Interviewer: The target is a bacterial addiction module toxin of the HicA family.

Target sequence: MPRLPVINHKKLEKVLKNLGFEEIRQKGSHAFFKRFSDGKTTVVPKHNGDLGKGLLRKILNEIDLSIGELEKRLRK

Starting nanobody, numbered sequentially: EVQLVESGGGLVQPGGSLRLSCAASGGTISDDYMGWFRQAPGKEREFVAAIDPSEGYRAYADSVKGRFTISADNSKNTAYLQMNSLKPEDTAVYYCAKNDGKTWKDWGQGTLVTVSS

Backbone model:
């Protein structure tokens, strides 16, 4: 049963950086991340509070990261 | 689709310099990232450098930071890689690539760089 963890933008950004993503610019509250090794991109809003589940799922799909792998990365 | 042709590879001594060029046709380089990758014999292709020609943002692999400089000339539809302080471990086939917003889609055929005394 894949359960999506509840996390804020700071925790997600740490995972993205561990996966090789870099913040390449920010437009307002939205931070743009890119991993140059494979060219994948995603956008993370830097709002207070936890990320919405729909947005988090969209981000995971964009970077091809499973919920299980996300949970593993969060424990590091 | 976009065609990319690399040039400028060759034999150089350690400590030397080379400038690689990547000429694009069938599309413009300014609409997304241009990048350089390299592949040494028996190794996986690895990222070297990338540039956003429209905004000037640049990224480099740690192994080349401070030695390599990526640039772009939008008027010539060409990206460049200036390689200074070359080491034997820089020996590889260097590939130019163009991003489509999601992935590195278009690739050149490569140019060989050999760093040897």
């Amino acid at each position: 049963m894949p359960r999506l963890p509840v996390i804020n933008h700071k925790k997600l950004e740490k995972v993205l950086k561990n996966l090789g993503f870099e913040e390449i610019r920010q437009k307002g509250s939205h931070a743009f991340f890119k991993r140059f090794s494979d060219g994948k991109t995603t956008v993370v809003p830097k709002h207070n509070g936890d990320l919405g589940k729909g947005l988090l799922r969209k981000i995971l799909n964009e970077i091809d990261l499973s919920i299980g792998e996300l949970e593993k990365r969060l424990r590091k | 689709e976009v065609q990319l042709v690399e040039s400028g590879g060759g034999l150089v001594q350690p400590g030397g310099s080379l400038r690689l060029s990547c000429a694009a046709s069938g599309g413009t380089i300014s609409d997304d990232y241009m990048g350089w990758f390299r592949q040494a014999p028996g190794k996986e292709r690895e990222f070297v450098a990338a540039i956003d020609p429209s905004e000037g943002y640049r990224a480099y692999a740690d192994s080349v930071k401070g030695r390599f400089t990526i640039s772009a000339d939008n008027s010539k539809n060409t990206a460049y890689l200036q390689m200074n302080s070359l080491k034997p471990e820089d020996t590889a086939v260097y590939y130019c690539a163009k991003n489509d917003g999601k992935t590195w889609k278009d690739w050149g055929q490569g140019t060989l760089v050999t760093v040897s005394s």

Every structure and outcome here comes from computation, not experiment.

The first edit is Y33N, in the binder's CDR1, where tyrosine rests against the target's I24, K34 and F36. How does the mutant fare against the starting design?

Designer: It is predicted to fare worse, with no reliable docked arrangement. Small, polar asparagine probably cannot cover that largely nonpolar patch as a ring does.

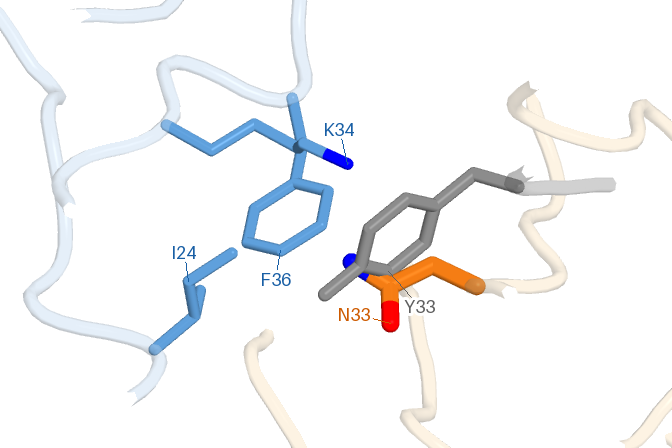
Y33N beside the target's I24, K34 and F36, with the old side chain gray, the new one orange and target residues blue. The close-ups each come from a single predicted structure, whose polar contacts are dashed; a bond that most other predictions lack is treated as absent in the text.

Interviewer: Evaluate A59T, in CDR2, where alanine touches the target's F36: better, worse or equivalent?

Designer: A worse binder in the prediction, without a convincing pose. Threonine's branch and hydroxyl may sit poorly against the target's ring.

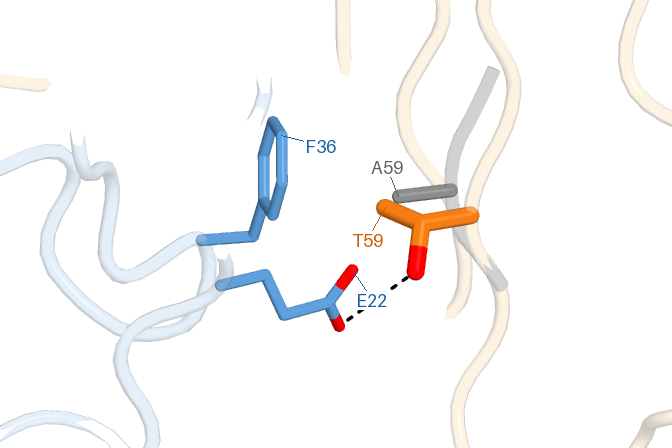
A59T near the target's E22 and F36.

Interviewer: Take Y33L, Y57V and W104E. Besides Y33's patch, CDR2's Y57 hydrogen-bonds to the target's E22 and touches I24 and F36, while CDR3's W104 bonds to F36's backbone and covers D38 and G39. Could these edits weaken the interaction?

Designer: Yes, they are expected to, and the placement becomes uncertain. Removing three aromatic rings probably strips away much of the contact surface, though their shares are unknown.

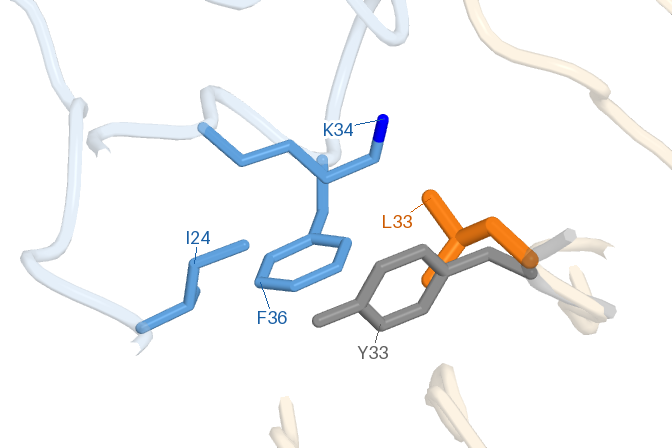
Y33L, laid onto the earlier pose, with the target's I24, K34 and F36.

Interviewer: Does Y33F, against the target's I24, K34 and F36, leave it bound more firmly?

Designer: Yes, more firmly in the model, so this becomes the incumbent. Phenylalanine keeps all three contacts. The patch seems to want the ring without a hydroxyl, which can be costly to bury unpaired.

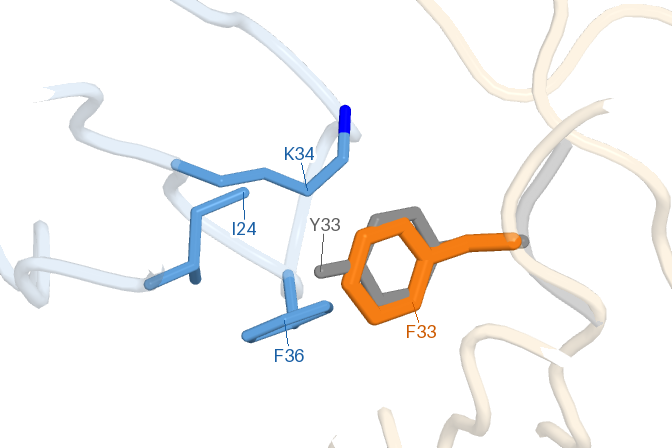
Y33F with the target's I24, K34 and F36.

Interviewer: How about M34I, N99D and T103R? The binder's M34, in CDR1, has no lasting contact. In CDR3, N99 hydrogen-bonds to the target's K34 and G39's backbone, and T103 grazes D38 and G39.

Designer: The mutant is predicted to fare better, and all three edits carry forward. D99 forms a salt bridge with the target's K34 in place of those hydrogen bonds, while I34 stays uninvolved and R103 peripheral. The charge pair is a plausible cause, but it isn't isolated.

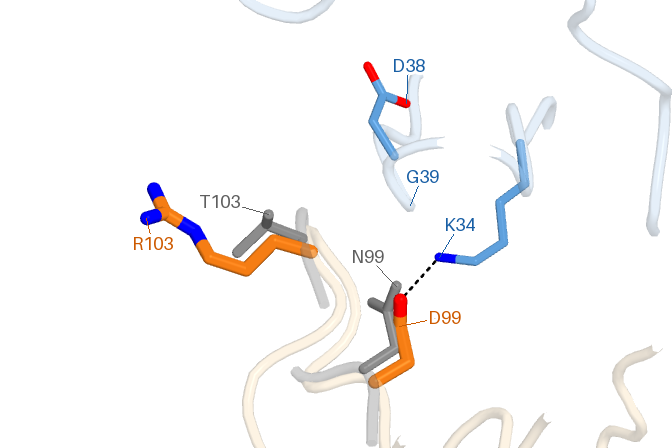
N99D and T103R with the target's K34, D38 and G39.

Interviewer: Evaluate D32G with E55L. CDR1's D32 has no regular partner. CDR2's E55, originally salt-bridged to the target's R25, now only brushes R25 and K27.

Designer: A better binder by computation, and the new incumbent. L55 lies against R25, probably using arginine's hydrocarbon stretch where the charge pairing had faded. G32 makes no stable contact, but could also contribute.

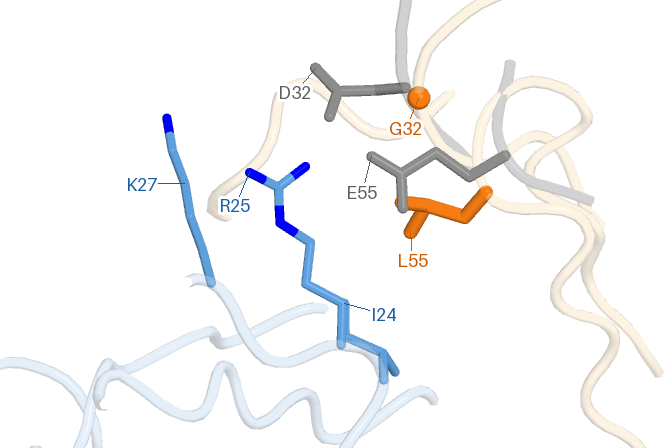
E55L and D32G with the target's I24, R25 and K27.

Interviewer: Could W104D weaken the interaction? That tryptophan bonds to the target's F36 backbone and lies over D38 and G39.

Designer: Yes, the predicted weakening is large, and no dependable pose remains. Aspartate lacks the broad ring and its hydrogen-bond donor, and would likely put negative charge near the target's D38.

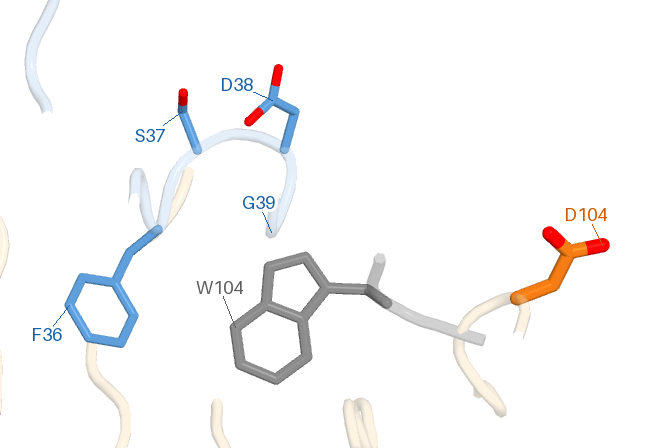
W104D, laid onto the earlier pose, with the target's F36, S37, D38 and G39.

Interviewer: Do Y57W and G101H give a firmer hold? Y57 bonds to the target's E22 and now packs against E22, I24 and F36. CDR3's G101 bonds to the target's T41 through its backbone.

Designer: No, the modelled hold is less firm. H101 keeps the backbone bond, but W57 touches only I24. Tryptophan apparently cannot reproduce tyrosine's reach to both E22 and F36.

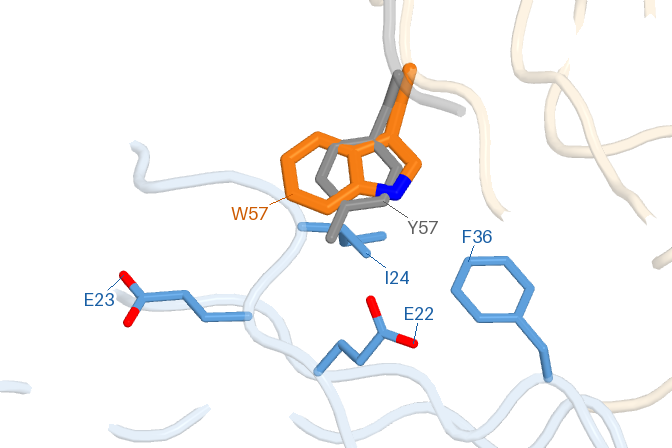
Y57W with the target's E22, E23, I24 and F36.

Interviewer: How do A59D and K102R fare? A59 meets the target's F36, and CDR3's K102 pairs backbone to backbone with its K40.

Designer: Far worse, the prediction says. R102 preserves the pairing. D59 still touches F36 but brings a like charge close to the target's E22, and Y57 stops packing on E22. Repulsion is the likeliest explanation.

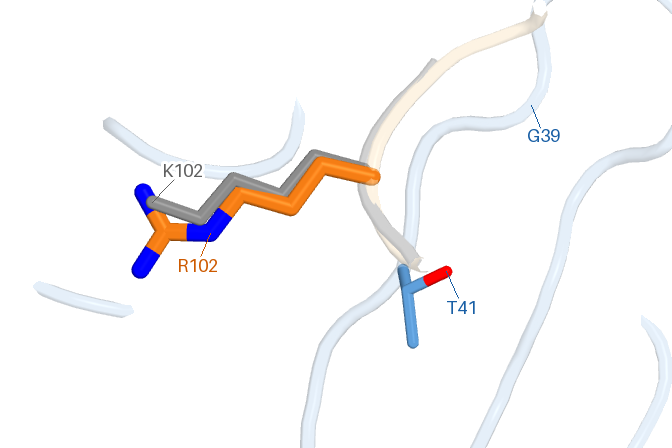
K102R near the target's G39 and T41.

Interviewer: Evaluate F33L, Y57L and A59W. All three original residues touch the target's F36; F33 also meets I24 and K34, and Y57 meets I24 and E22.

Designer: A much worse binder, as modelled. L33 retains only K34, L57 scarcely reaches I24, and L55 loses R25. W59 contacts I24 and F36, but one added ring seemingly cannot replace the two removed.

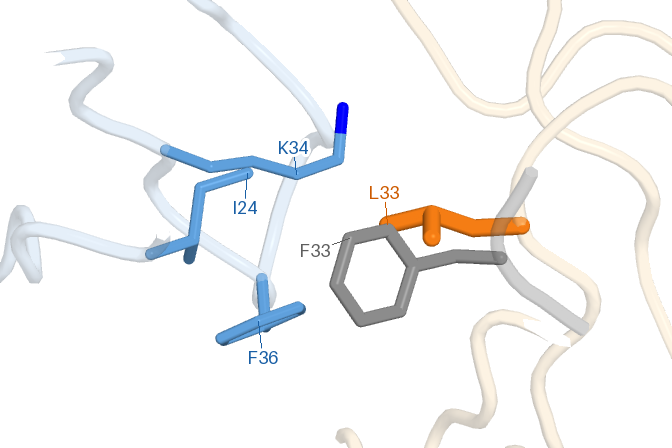
F33L with the target's I24, K34 and F36.

Interviewer: Could Y57W, D99E and G101K weaken things? Y57 spans the target's E22, I24 and F36, D99 pairs with K34, and G101 bonds to T41.

Designer: Yes, greatly, according to the model. E99 keeps the salt bridge, but W57 holds only I24 and K101 loses T41. The binder's K102 now leans on T41 and W104 leaves G39, suggesting that CDR3 shifts.

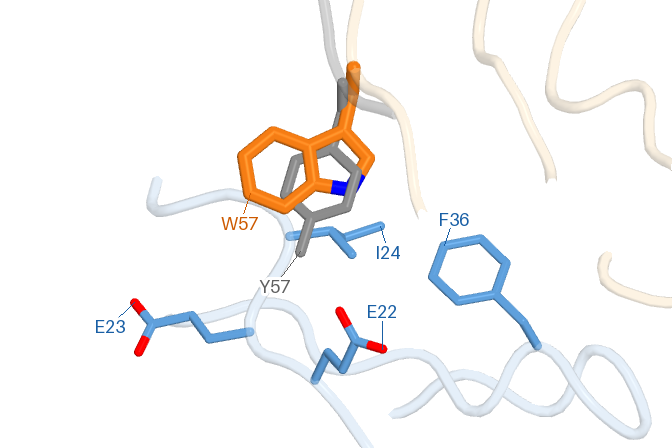
Y57W with the target's E22, E23, I24 and F36.

Interviewer: And Y57W with G101A, again replacing the tyrosine at the target's E22, I24 and F36 and the glycine at T41? Is that firmer?

Designer: No, it is expected to be less firm. A101 keeps the backbone bond, while W57 touches E23 and I24 but misses E22 and F36. That recurring loss points to tryptophan, although it never appears alone.

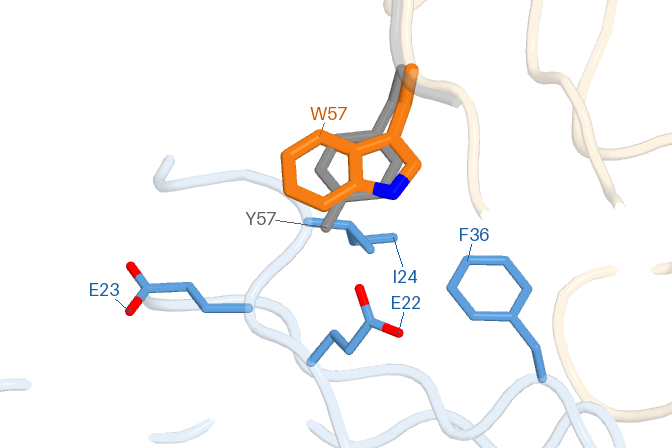
Y57W alongside the target's E22, E23, I24 and F36.

Interviewer: How do D99N and W104Y fare? D99 pairs with the target's K34, and W104 engages F36's backbone, D38 and G39.

Designer: Far worse in the prediction, with no trustworthy pose. Earlier designs dock with N99, so I suspect mainly that tyrosine cannot match tryptophan's shape and hydrogen bond. Losing the salt bridge may add to that.

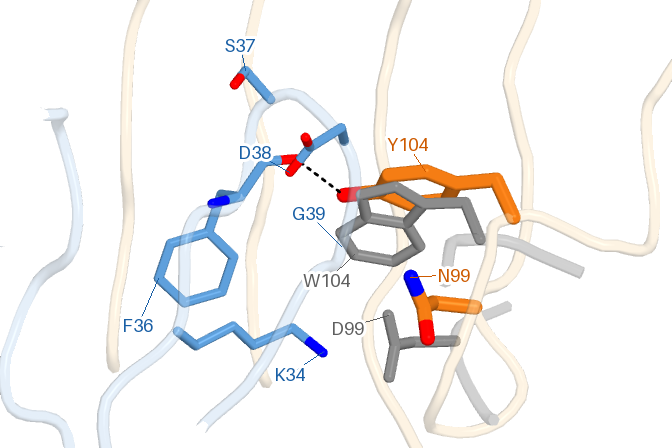
W104Y and D99N with the target's K34, F36, S37, D38 and G39.

Interviewer: Evaluate F33Y, Y57K and D99T. F33 covers the target's I24, K34 and F36, Y57 spans E22, I24 and F36, and D99 bridges to K34.

Designer: A far worse predicted binder, whose placement is unresolved. Lysine could in principle pair with E22, but losing a ring and the K34 salt bridge together probably outweighs any benefit.

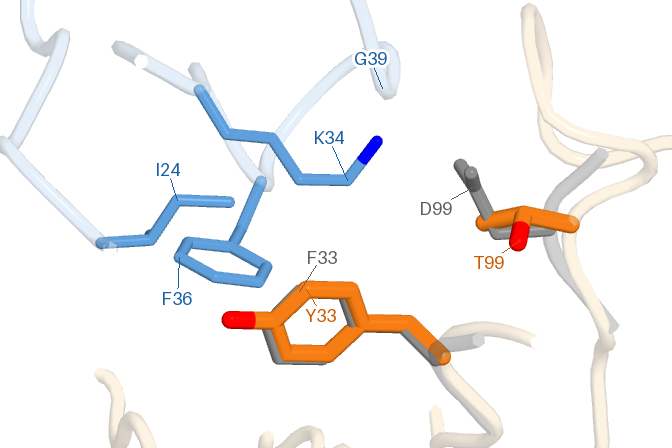
F33Y and D99T, laid onto the earlier pose, with the target's I24, K34, F36 and G39.

Interviewer: Could F33Y with D100N weaken the interaction? F33 sits on the target's I24, K34 and F36; CDR3's D100 has no consistent contact.

Designer: Yes, that is the computed result. Y33 keeps those contacts and N100 gains none, though Y57 no longer packs on the target's E22. This fits the earlier preference for phenylalanine, without clearing D100N.

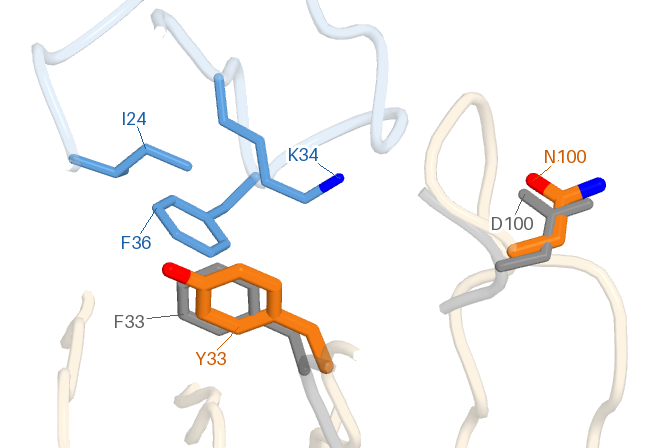
F33Y and D100N with the target's I24, K34 and F36.

Interviewer: Do Y57M, K102S and R103Y bind more firmly? Y57 engages the target's E22, I24 and F36, K102 pairs with K40's backbone, and R103 skims D38 and G39.

Designer: No, much less firmly in the model. S102 and Y103 keep their predecessors' contacts, while M57 retains only I24. Losing tyrosine probably hurts, as may removing two positive charges near the target's D38.

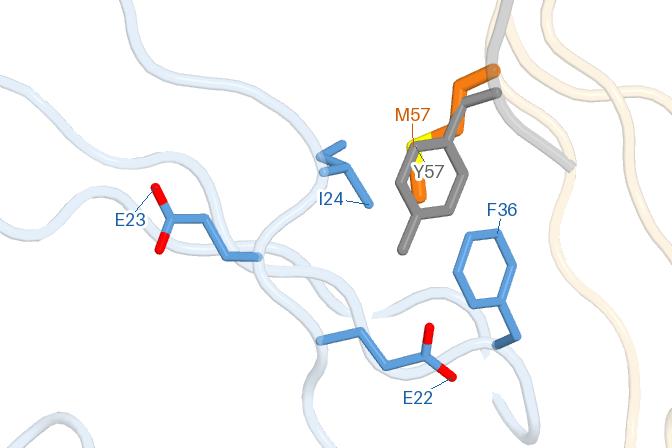
Y57M with the target's E22, E23, I24 and F36.

Interviewer: Which design comes out best?

Designer: The incumbent carrying D32G, Y33F, M34I, E55L, N99D and T103R. It is predicted to bind far better than the start, with a confidently modelled interface.

Final sequence: EVQLVESGGGLVQPGGSLRLSCAASGGTISDGFIGWFRQAPGKEREFVAAIDPSLGYRAYADSVKGRFTISADNSKNTAYLQMNSLKPEDTAVYYCAKDDGKRWKDWGQGTLVTVSS

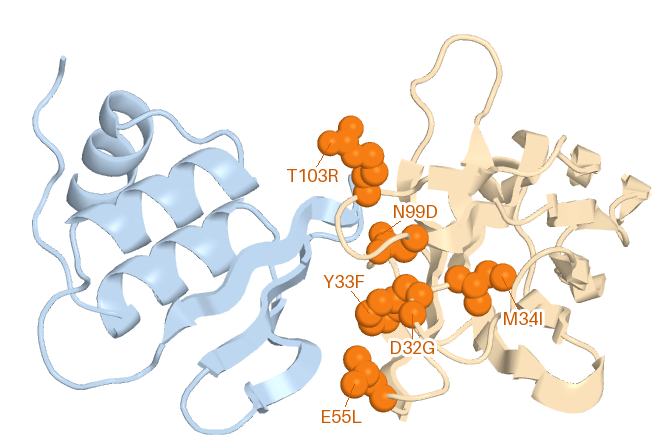
The final complex, with the target pale blue, the binder pale orange and side chains that differ from the start as orange spheres.

Interviewer: What does this target want from a binder?

Designer: The predictions favor surrounding its F36 with the binder's F33, Y57, A59, A50 and framework F47. Position 33 prefers phenylalanine, position 57 a tyrosine that also bonds to the target's E22, and position 59 little alanine. Tryptophan at 104 suits the target's loop from F36 to G39.

Around that core, they favor aspartate at 99 facing the target's K34 and leucine at 55 against its R25, though both arrive with other edits. Positions 101 and 102 supply backbone bonds to its T41 and K40, which survive several different side chains.

They argue against replacing the rings at 33, 57 and 104 with nonaromatic residues, assuming that one aromatic can stand in for another, or placing negative charge beside the target's E22 or D38.